User: What surface does the binder cover on this target, the N-terminal domain of a Lachnospiraceae resolvase?
Target sequence: MENQKHQYTALYERTNHMSGPYELNGILTQKELLTEYAKSHNFSEIKHYSDEGVSGTKFDRPTLNELLREAEAGNISTVIVKDVSRIGREMVAVLHIVAELKKNNVRVITVAEGLDTCSEAWKGVL
Starting binder: MSEYEEILNRVFPGSDEDKKKAEKVLKFAEKNFDEFYEEVAEDPLEEVKKYFDKRLDEFEEELDDDDDDDVISAAQGVFFTFLANYLEEKRQ

Modelled complex:
Amino acid sequence: MENQKHQYTALYERTNHMSGPYELNGILTQKELLTEYAKSHNFSEIKHYSDEGVSGTKFDRPTLNELLREAEAGNISTVIVKDVSRIGREMVAVLHIVAELKKNNVRVITVAEGLDTCSEAWKGVL
Amino acid sequence: MSEYEEILNRVFPGSDEDKKKAEKVLKFAEKNFDEFYEEVAEDPLEEVKKYFDKRLDEFEEELDDDDDDDVISAAQGVFFTFLANYLEEKRQ
Repeated sequence: MENQKHQYTALYERTNHMSGPYELNGILTQKELLTEYAKSHNFSEIKHYSDEGVSGTKFDRPTLNELLREAEAGNISTVIVKDVSRIGREMVAVLHIVAELKKNNVRVITVAEGLDTCSEAWKGVL
Repeated sequence: MSEYEEILNRVFPGSDEDKKKAEKVLKFAEKNFDEFYEEVAEDPLEEVKKYFDKRLDEFEEELDDDDDDDVISAAQGVFFTFLANYLEEKRQ
């Protein structure tokens, strides 16, 4: 049996616009949804990664890039997002990121679409 | 109810306005699914992936100035699900 490093579940949130104190449905809504999902599905060690006011482009996502580095380092077991658009706006880029996470043994879940890379019924190319 | 309708009901669970958004996304997506098989289904895989990004850009250009992120994000999710189903079928 392999001695595993302690890993956590990364919950990633992103908005295109700054969530002011008066916009509770942006980042806070995503955090609540992802926390509830994680608890109801028994993901016990969670850490939020948030890019507020950041487009879905690769250059403007510093916290996603940190998450990807932690995944490559073996510190993350699962990434959960509200939907695929949180990962990126371009389908080619999203598929690349999901494939890299899978290559690093990181499970990817999108709540809206029901993607789960640990489910063999959910698309072998992912 | 189709898999795409189920996604849209999760994203737009509310009142009549949400139903109109879901219907708009579904109609746009299904038209593009029909055209996909005529236009790009036999193309190299990289061109198939780019087809949906081009169509999403066109849809976003049609949206109003209020920048309804939820509408374009829902369309992307539906297209992603369709593409993933198509690619899985082709792996067979």

Model: It covers a hydrophobic patch formed by the target's Val84, Met91, Val94, Leu95, Leu115 and Trp122, bordered by Ser85, Arg86 and Arg89. The binder's third and fourth helices make most of the contact. All structures and outcomes here are computed, with nothing measured in a lab. Each step is compared with the working design, the best so far.

User: The first step is S73G/Q76K. In the binder's fourth helix, Ser73 hydrogen-bonds to target Ser85 and Arg86, and Gln76 to the target's Gly88 backbone. Is this predicted to be favourable or unfavourable?

Model: Strongly unfavourable, with no reliable placement on the target. Glycine may weaken the helix, and lysine brings positive charge near the target's arginines.

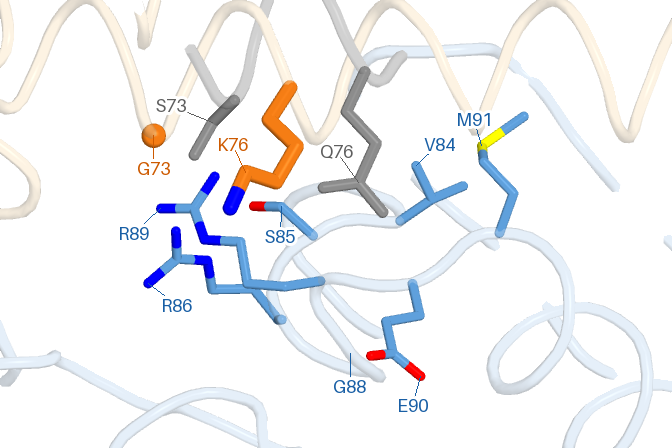
S73G/Q76K laid onto the earlier pose near target Ser85, Arg86 and Arg89, with old side chains gray, new ones orange and target residues blue. Each close-up shows one of several predicted models, with close polar atoms joined by dashes; the discussion ignores those that don't recur across predictions.

User: Take K49R/F52W/L83K/R91H. Binder Lys49 lies against target Val92 and Leu95, binder Phe52 and Leu83 against target Met91, and binder Arg91 against target Gly124. Does the modelled complex tighten or loosen?

Model: It loosens greatly and has no dependable arrangement. Extra bulk and charge around target Met91 are plausible causes, though the edits cannot be separated.

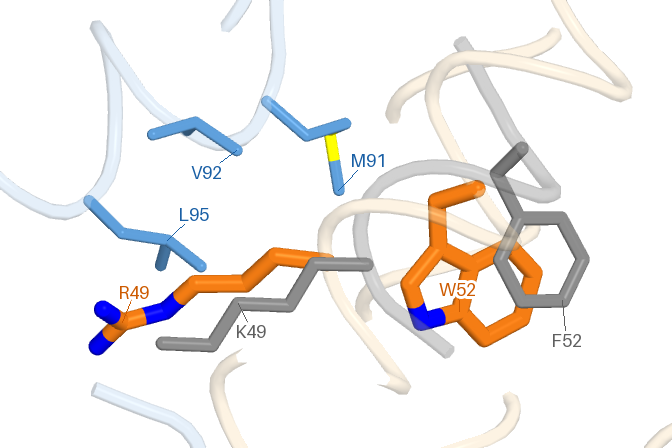
K49R and F52W beside target Met91, Val92 and Leu95.

User: Binder Asp53, in the third helix, hydrogen-bonds to the target's Met91 backbone, while binder Leu56 has no steady contact. D53S/L56N would impair predicted recognition. True?

Model: True, severely, and the binder's position becomes uncertain. Serine may be too short to keep that bond, and asparagine may disturb the binder's own packing.

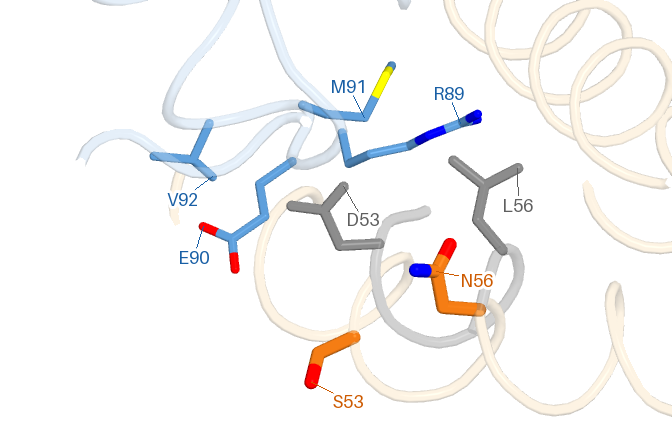
D53S/L56N laid onto the earlier pose near target Arg89 to Val92.

User: What is expected of V11M/A84V? Binder Val11, in the first helix, grazes target Ala112, and binder Ala84, in the fourth, makes no lasting contact.

Model: Likely improved binding, so this becomes the working design. Binder Met11 reaches target Ala112 and Glu113, and binder Val84 meets target Ala121, Trp122 and Val125. The larger nonpolar side chains probably fill unused space. Binder Asp70 also gains a hydrogen bond to target Asn25.

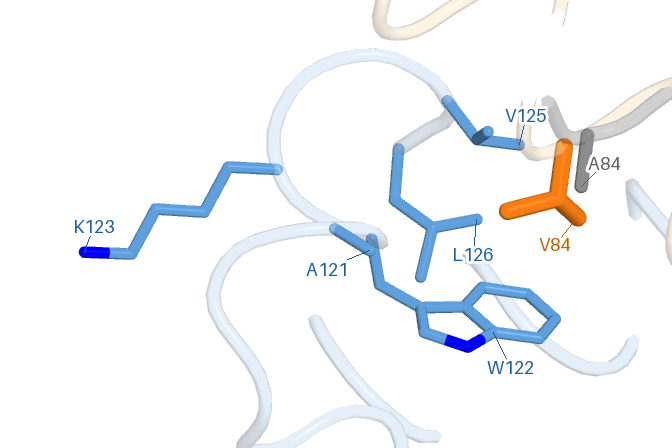
A84V beside target Ala121, Trp122 and Val125.

User: Binder Ile72 only brushes target Arg89, and binder Thr81 brushes target Glu113 and Leu115. Would I72R/T81K be predicted to bind less well?

Model: No, better, and both edits carry forward. Binder Arg72 lies along target Arg89 and hydrogen-bonds to its backbone, which may outweigh their like charges. Binder Lys81 still makes little contact, although neither edit is tested alone.

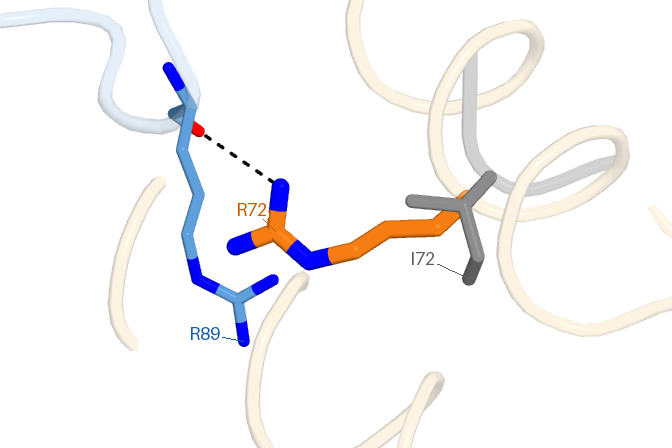
I72R beside target Arg89.

User: Binder Asp53 now bonds to the backbone of target Met91 and Val92, and binder Arg72 to that of target Arg89. Is D53Y/R72W favourable in the prediction?

Model: No, it is very unfavourable. Binder Trp72 keeps its backbone bond, but Tyr53 merely rests on target Met91. Losing the aspartate's two bonds is a likely cause.

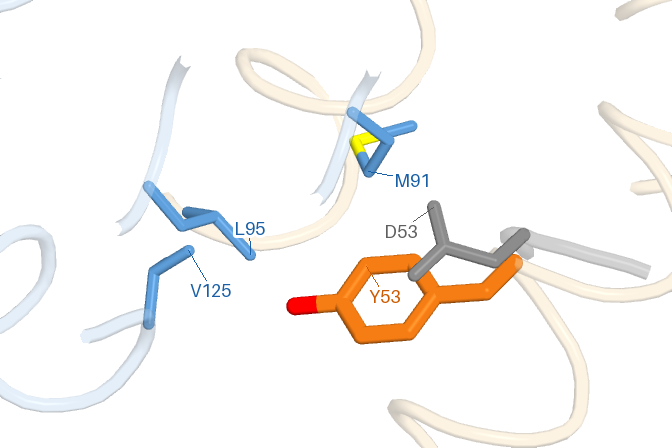
D53Y near target Met91, Leu95 and Val125, with the old binder laid onto the new pose.

User: I7H/D53M/R72Q/F80A changes those two again, plus binder Ile7, against target Glu113, and binder Phe80, in the middle of the hydrophobic patch. Is the modelled complex tighter or looser?

Model: Much looser, with no trustworthy fit. Alanine would leave a hollow over the patch and methionine cannot replace the aspartate's bonds, but any of the four edits could contribute.

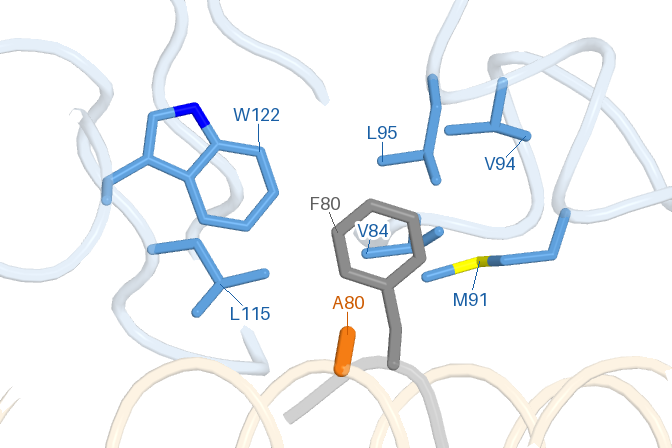
F80A amid target Val84, Met91, Val94, Leu95, Leu115 and Trp122.

User: S73D/Q76L replaces the binder serine bonded to target Ser85 and Arg86 and the glutamine bonded to target Gly88. Is it true that predicted recognition suffers?

Model: Not true; it stays about level, and the working design stands. Binder Asp73 forms salt bridges with target Arg86 and Arg89, while Leu76 nestles against target Val84, Ser85, Arg89 and Met91. These gains may offset the lost hydrogen bonds.

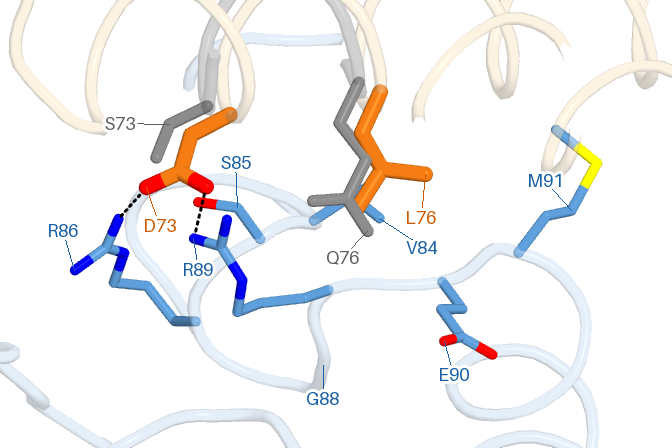
S73D/Q76L beside target Val84, Ser85, Arg86, Arg89 and Met91.

User: Binder Phe79 touches target Met91, and binder Arg91 skims target Glu120 and Gly124. What is the expected outcome of F79N/R91L?

Model: Likely comparable binding, so neither edit is kept. Binder Asn79 hardly reaches target Met91, and Leu91 has no steady partner. Both original contacts seem peripheral.

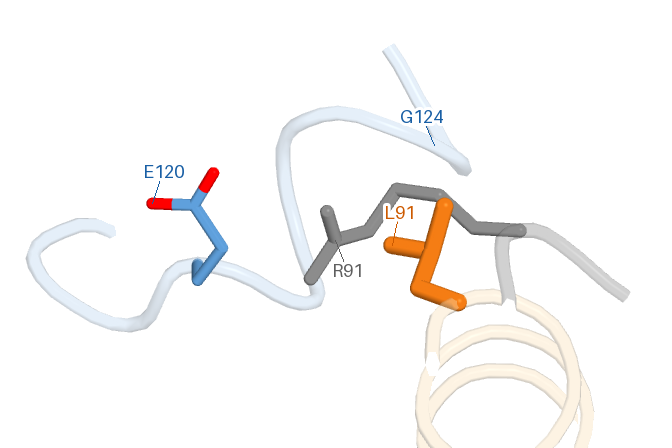
R91L near target Glu120 and Gly124.

User: Binder Glu60 forms a salt bridge with target Arg89, beside binder Arg72. Binder Asp69 hydrogen-bonds to target Asn16, and binder Val84 sits on target Leu115, Trp122 and Val125. Would E60R/D69N/R72K/V84D bind less well in the model?

Model: Yes, far less well. Binder Arg60 reaches the target's Arg89 backbone but swaps attraction for like charge, Asn69 loses its bond and Lys72 loses contact. Binder Asp84 presses a charge against target Leu115 and Trp122, which is probably costly too.

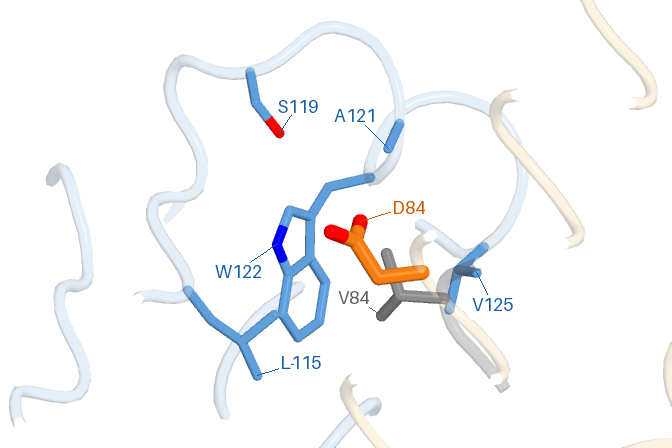
V84D beside target Leu115, Trp122 and Val125.

User: Binder Asp18 scarcely touches target Leu24, and binder Gln76 lies on target Val84 and Ser85 while bonding to Gly88. Is D18Q/Q76K predicted to help or hurt?

Model: It hurts badly. Binder Gln18 remains marginal. Lys76 adds a bond to the target's Arg89 backbone, but binder Arg72 loses its own and Asp69 lets go of target Asn16. Both steps with this lysine fare poorly, suggesting that positive charge is unwelcome there.

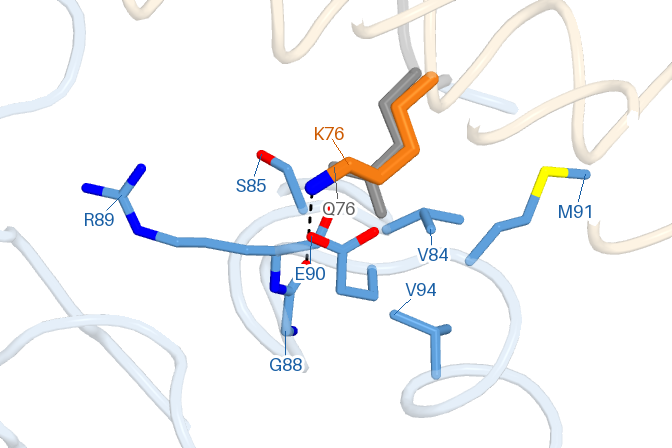
Q76K beside target Val84, Ser85, Gly88 and Arg89.

User: Binder Met11 rests on target Asp83 and Ala112, and binder Phe12, in a loop, on target Leu24. Does M11D/F12M tighten or loosen the computed complex?

Model: It loosens it. Binder Asp11 gains a salt bridge to target Lys82 but sits close to the like charge of target Asp83, and Met12 almost loses target Leu24. Repulsion and reduced packing may outweigh the bridge.

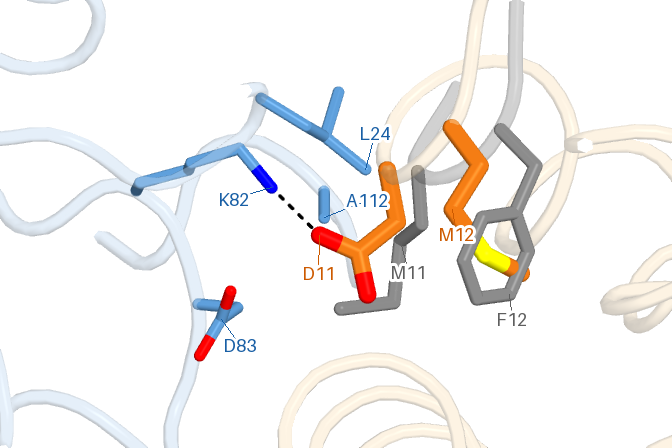
M11D/F12M near target Leu24, Lys82, Asp83 and Ala112.

User: D53L/E60Q/R72A/K81R alters the binder's bonds to target Met91 and Val92, two of its links to target Arg89, and its faint contact with target Glu113 and Leu115. Predicted recognition is impaired. True?

Model: True, heavily. Binder Leu53 touches target Met91 and Val92 without bonding, and Gln60 and Ala72 nearly lose target Arg89. Binder Arg81 bonds to the backbone of target Glu113 and Gly114, apparently too little to compensate.

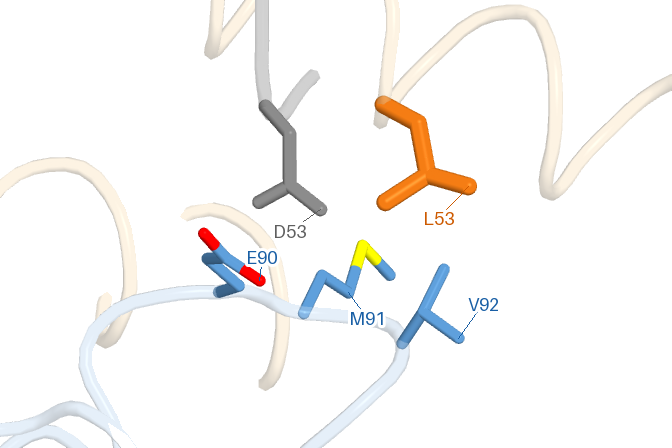
D53L beside target Glu90, Met91 and Val92.

User: What is expected from F12Y/D53E, at the binder phenylalanine on target Leu24 and the aspartate bonded to target Met91 and Val92?

Model: Likely weaker binding. Binder Tyr12 still touches target Leu24, while Glu53 keeps only the bond to target Met91. This hints that the aspartate's length matters as well as its charge.

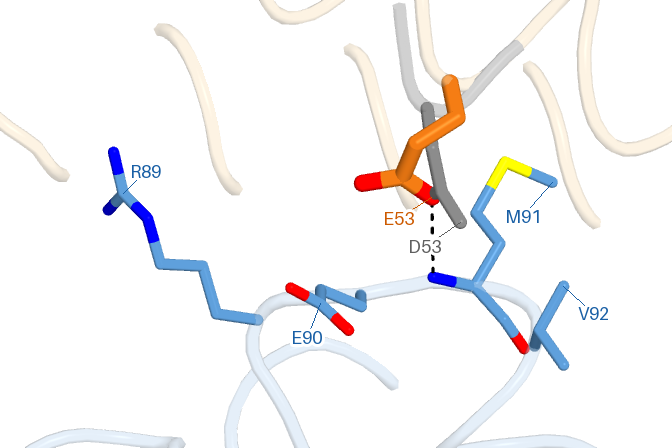
D53E beside target Glu90, Met91 and Val92.

User: Binder Ile7 touches target Glu113, binder Arg10 and Asp70 bond to target Ala112 and Asn25 respectively, and binder Phe80 fills the patch. Would I7Y/R10A/D70L/F80Y be expected to bind less well?

Model: Yes, less well. Binder Tyr7 adds contact with target Ala112, but both hydrogen bonds disappear, and Tyr80 loses target Val94 and Leu115. Its hydroxyl may suit the nonpolar patch poorly, though the lost bonds could equally be responsible.

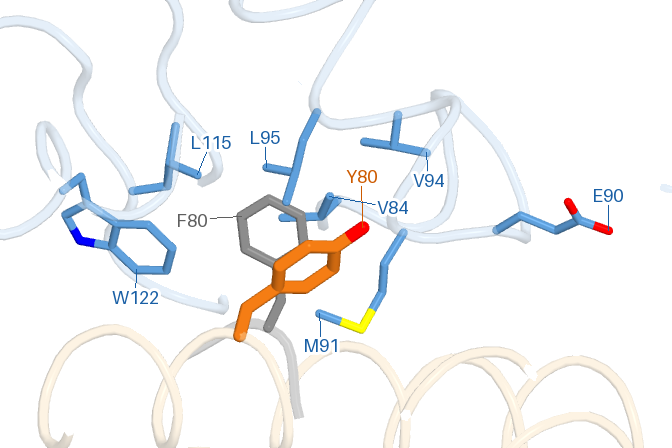
F80Y amid target Val84, Met91, Val94, Leu95, Leu115 and Trp122.

User: Binder Phe52 leans on target Met91, and binder Glu88 on target Ala121. Is F52D/E88A favourable or unfavourable in the model?

Model: Highly unfavourable, leaving no credible docking position. Replacing an aromatic ring with a charge beside target Met91 is the likelier cause.

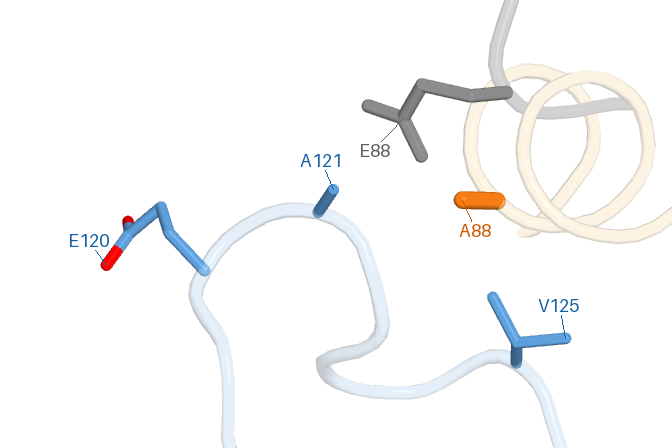
E88A near target Glu120, Ala121 and Val125.

User: In the working design, binder Leu56 touches target Met91, and binder Ser73 still bonds to target Ser85 and Arg86. Does L56A/S73V tighten or loosen the predicted complex?

Model: It loosens it sharply, and no clear pose emerges. Branched valine may fit badly against the target, or shrinking binder Leu56 may undermine the packing between helices.

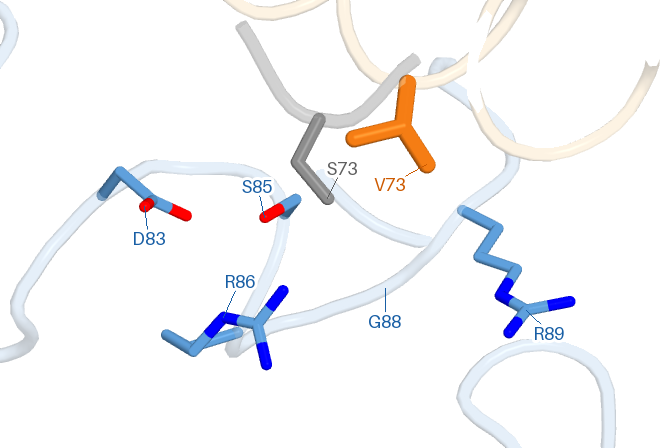
S73V near target Ser85, Arg86 and Arg89.

User: K49A/S73A/Q76L/F80M replaces binder Lys49 on target Val92 and Leu95, the serine and glutamine bonded to target Ser85, Arg86 and Gly88, and the phenylalanine in the patch. This would impair predicted recognition. True?

Model: Not true; recognition improves, and all four edits enter the working design. Binder Ala49 fits against target Met91 and Val92, Ala73 just grazes target Ser85, and Leu76 covers target Val84, Ser85, Arg89 and Met91. Binder Met80 keeps the patch contacts except target Trp122, and binder Leu45 gains target Leu95. A better nonpolar fit may explain it, with no single edit isolated. The replaced hydrogen bonds appear dispensable here.

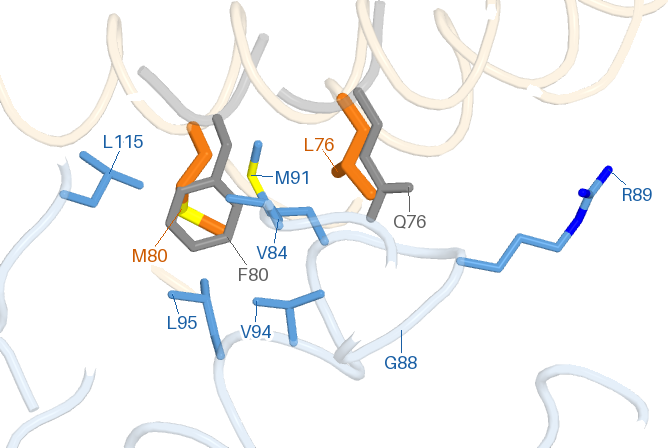
Q76L and F80M against target Val84, Arg89, Met91, Val94, Leu95 and Leu115.

User: Binder Leu45, Leu87 and Glu88 touch target Leu95, Val125 and Ala121 respectively, and binder Asp53 keeps its two backbone bonds. What is expected of L45Y/D53L/L87V/E88K?

Model: Likely much weaker binding, so the working design stays. Binder Val87 and Lys88 keep their partners, but Tyr45 loses target Leu95, and Leu53 touches only target Glu90. The missing backbone bonds are again a suspect.

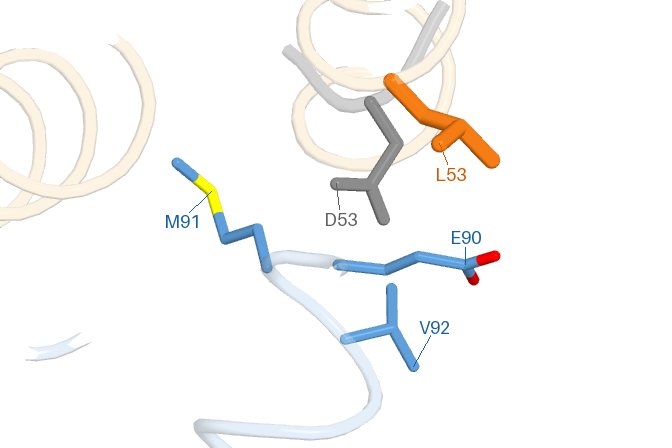
D53L near target Glu90, Met91 and Val92.

User: Which design is best overall, and what does this target want?

Model: The best carries V11M/K49A/I72R/S73A/Q76L/F80M/T81K/A84V. It has a confidently modelled interface and is predicted to bind far better than the start.
Final binder: MSEYEEILNRMFPGSDEDKKKAEKVLKFAEKNFDEFYEEVAEDPLEEVAKYFDKRLDEFEEELDDDDDDDVRAAALGVFMKFLVNYLEEKRQ

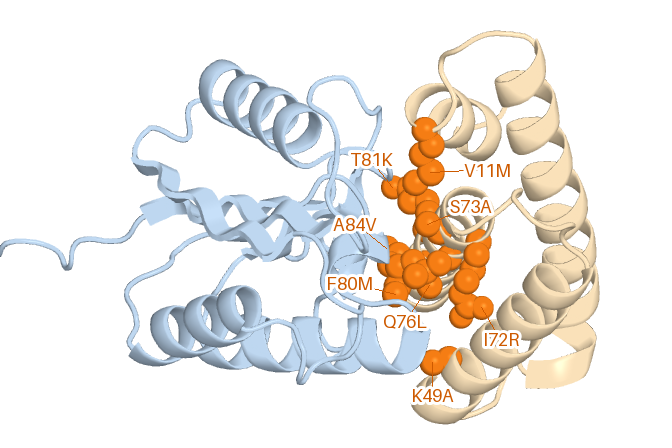
The whole final complex, with the target pale blue, the binder pale orange and side chains that differ from the start as orange spheres.

The predictions favor nonpolar cover over the target's hydrophobic patch: binder Leu76, Met80 and Val84, supported by Leu45, Phe52 and a small Ala49, with Met11 against target Ala112. Among polar contacts, they favor binder Asp53 on the backbone of target Met91 and Val92, despite nearby target Glu90. Every step replacing it fares worse, though always alongside other edits. Around target Arg89, they favor acidic binder residues at 60 and 69, with Arg72 reaching its backbone. Binder position 73 accommodates serine, alanine or aspartate, and positions 79 and 91 look tolerant.

With the caution that edits come in groups, the predictions argue against lysine at binder position 76, aspartate at 11, 52 or 84, glycine or valine at 73, alanine or tyrosine at 80, and trading away Leu56 or Asp53.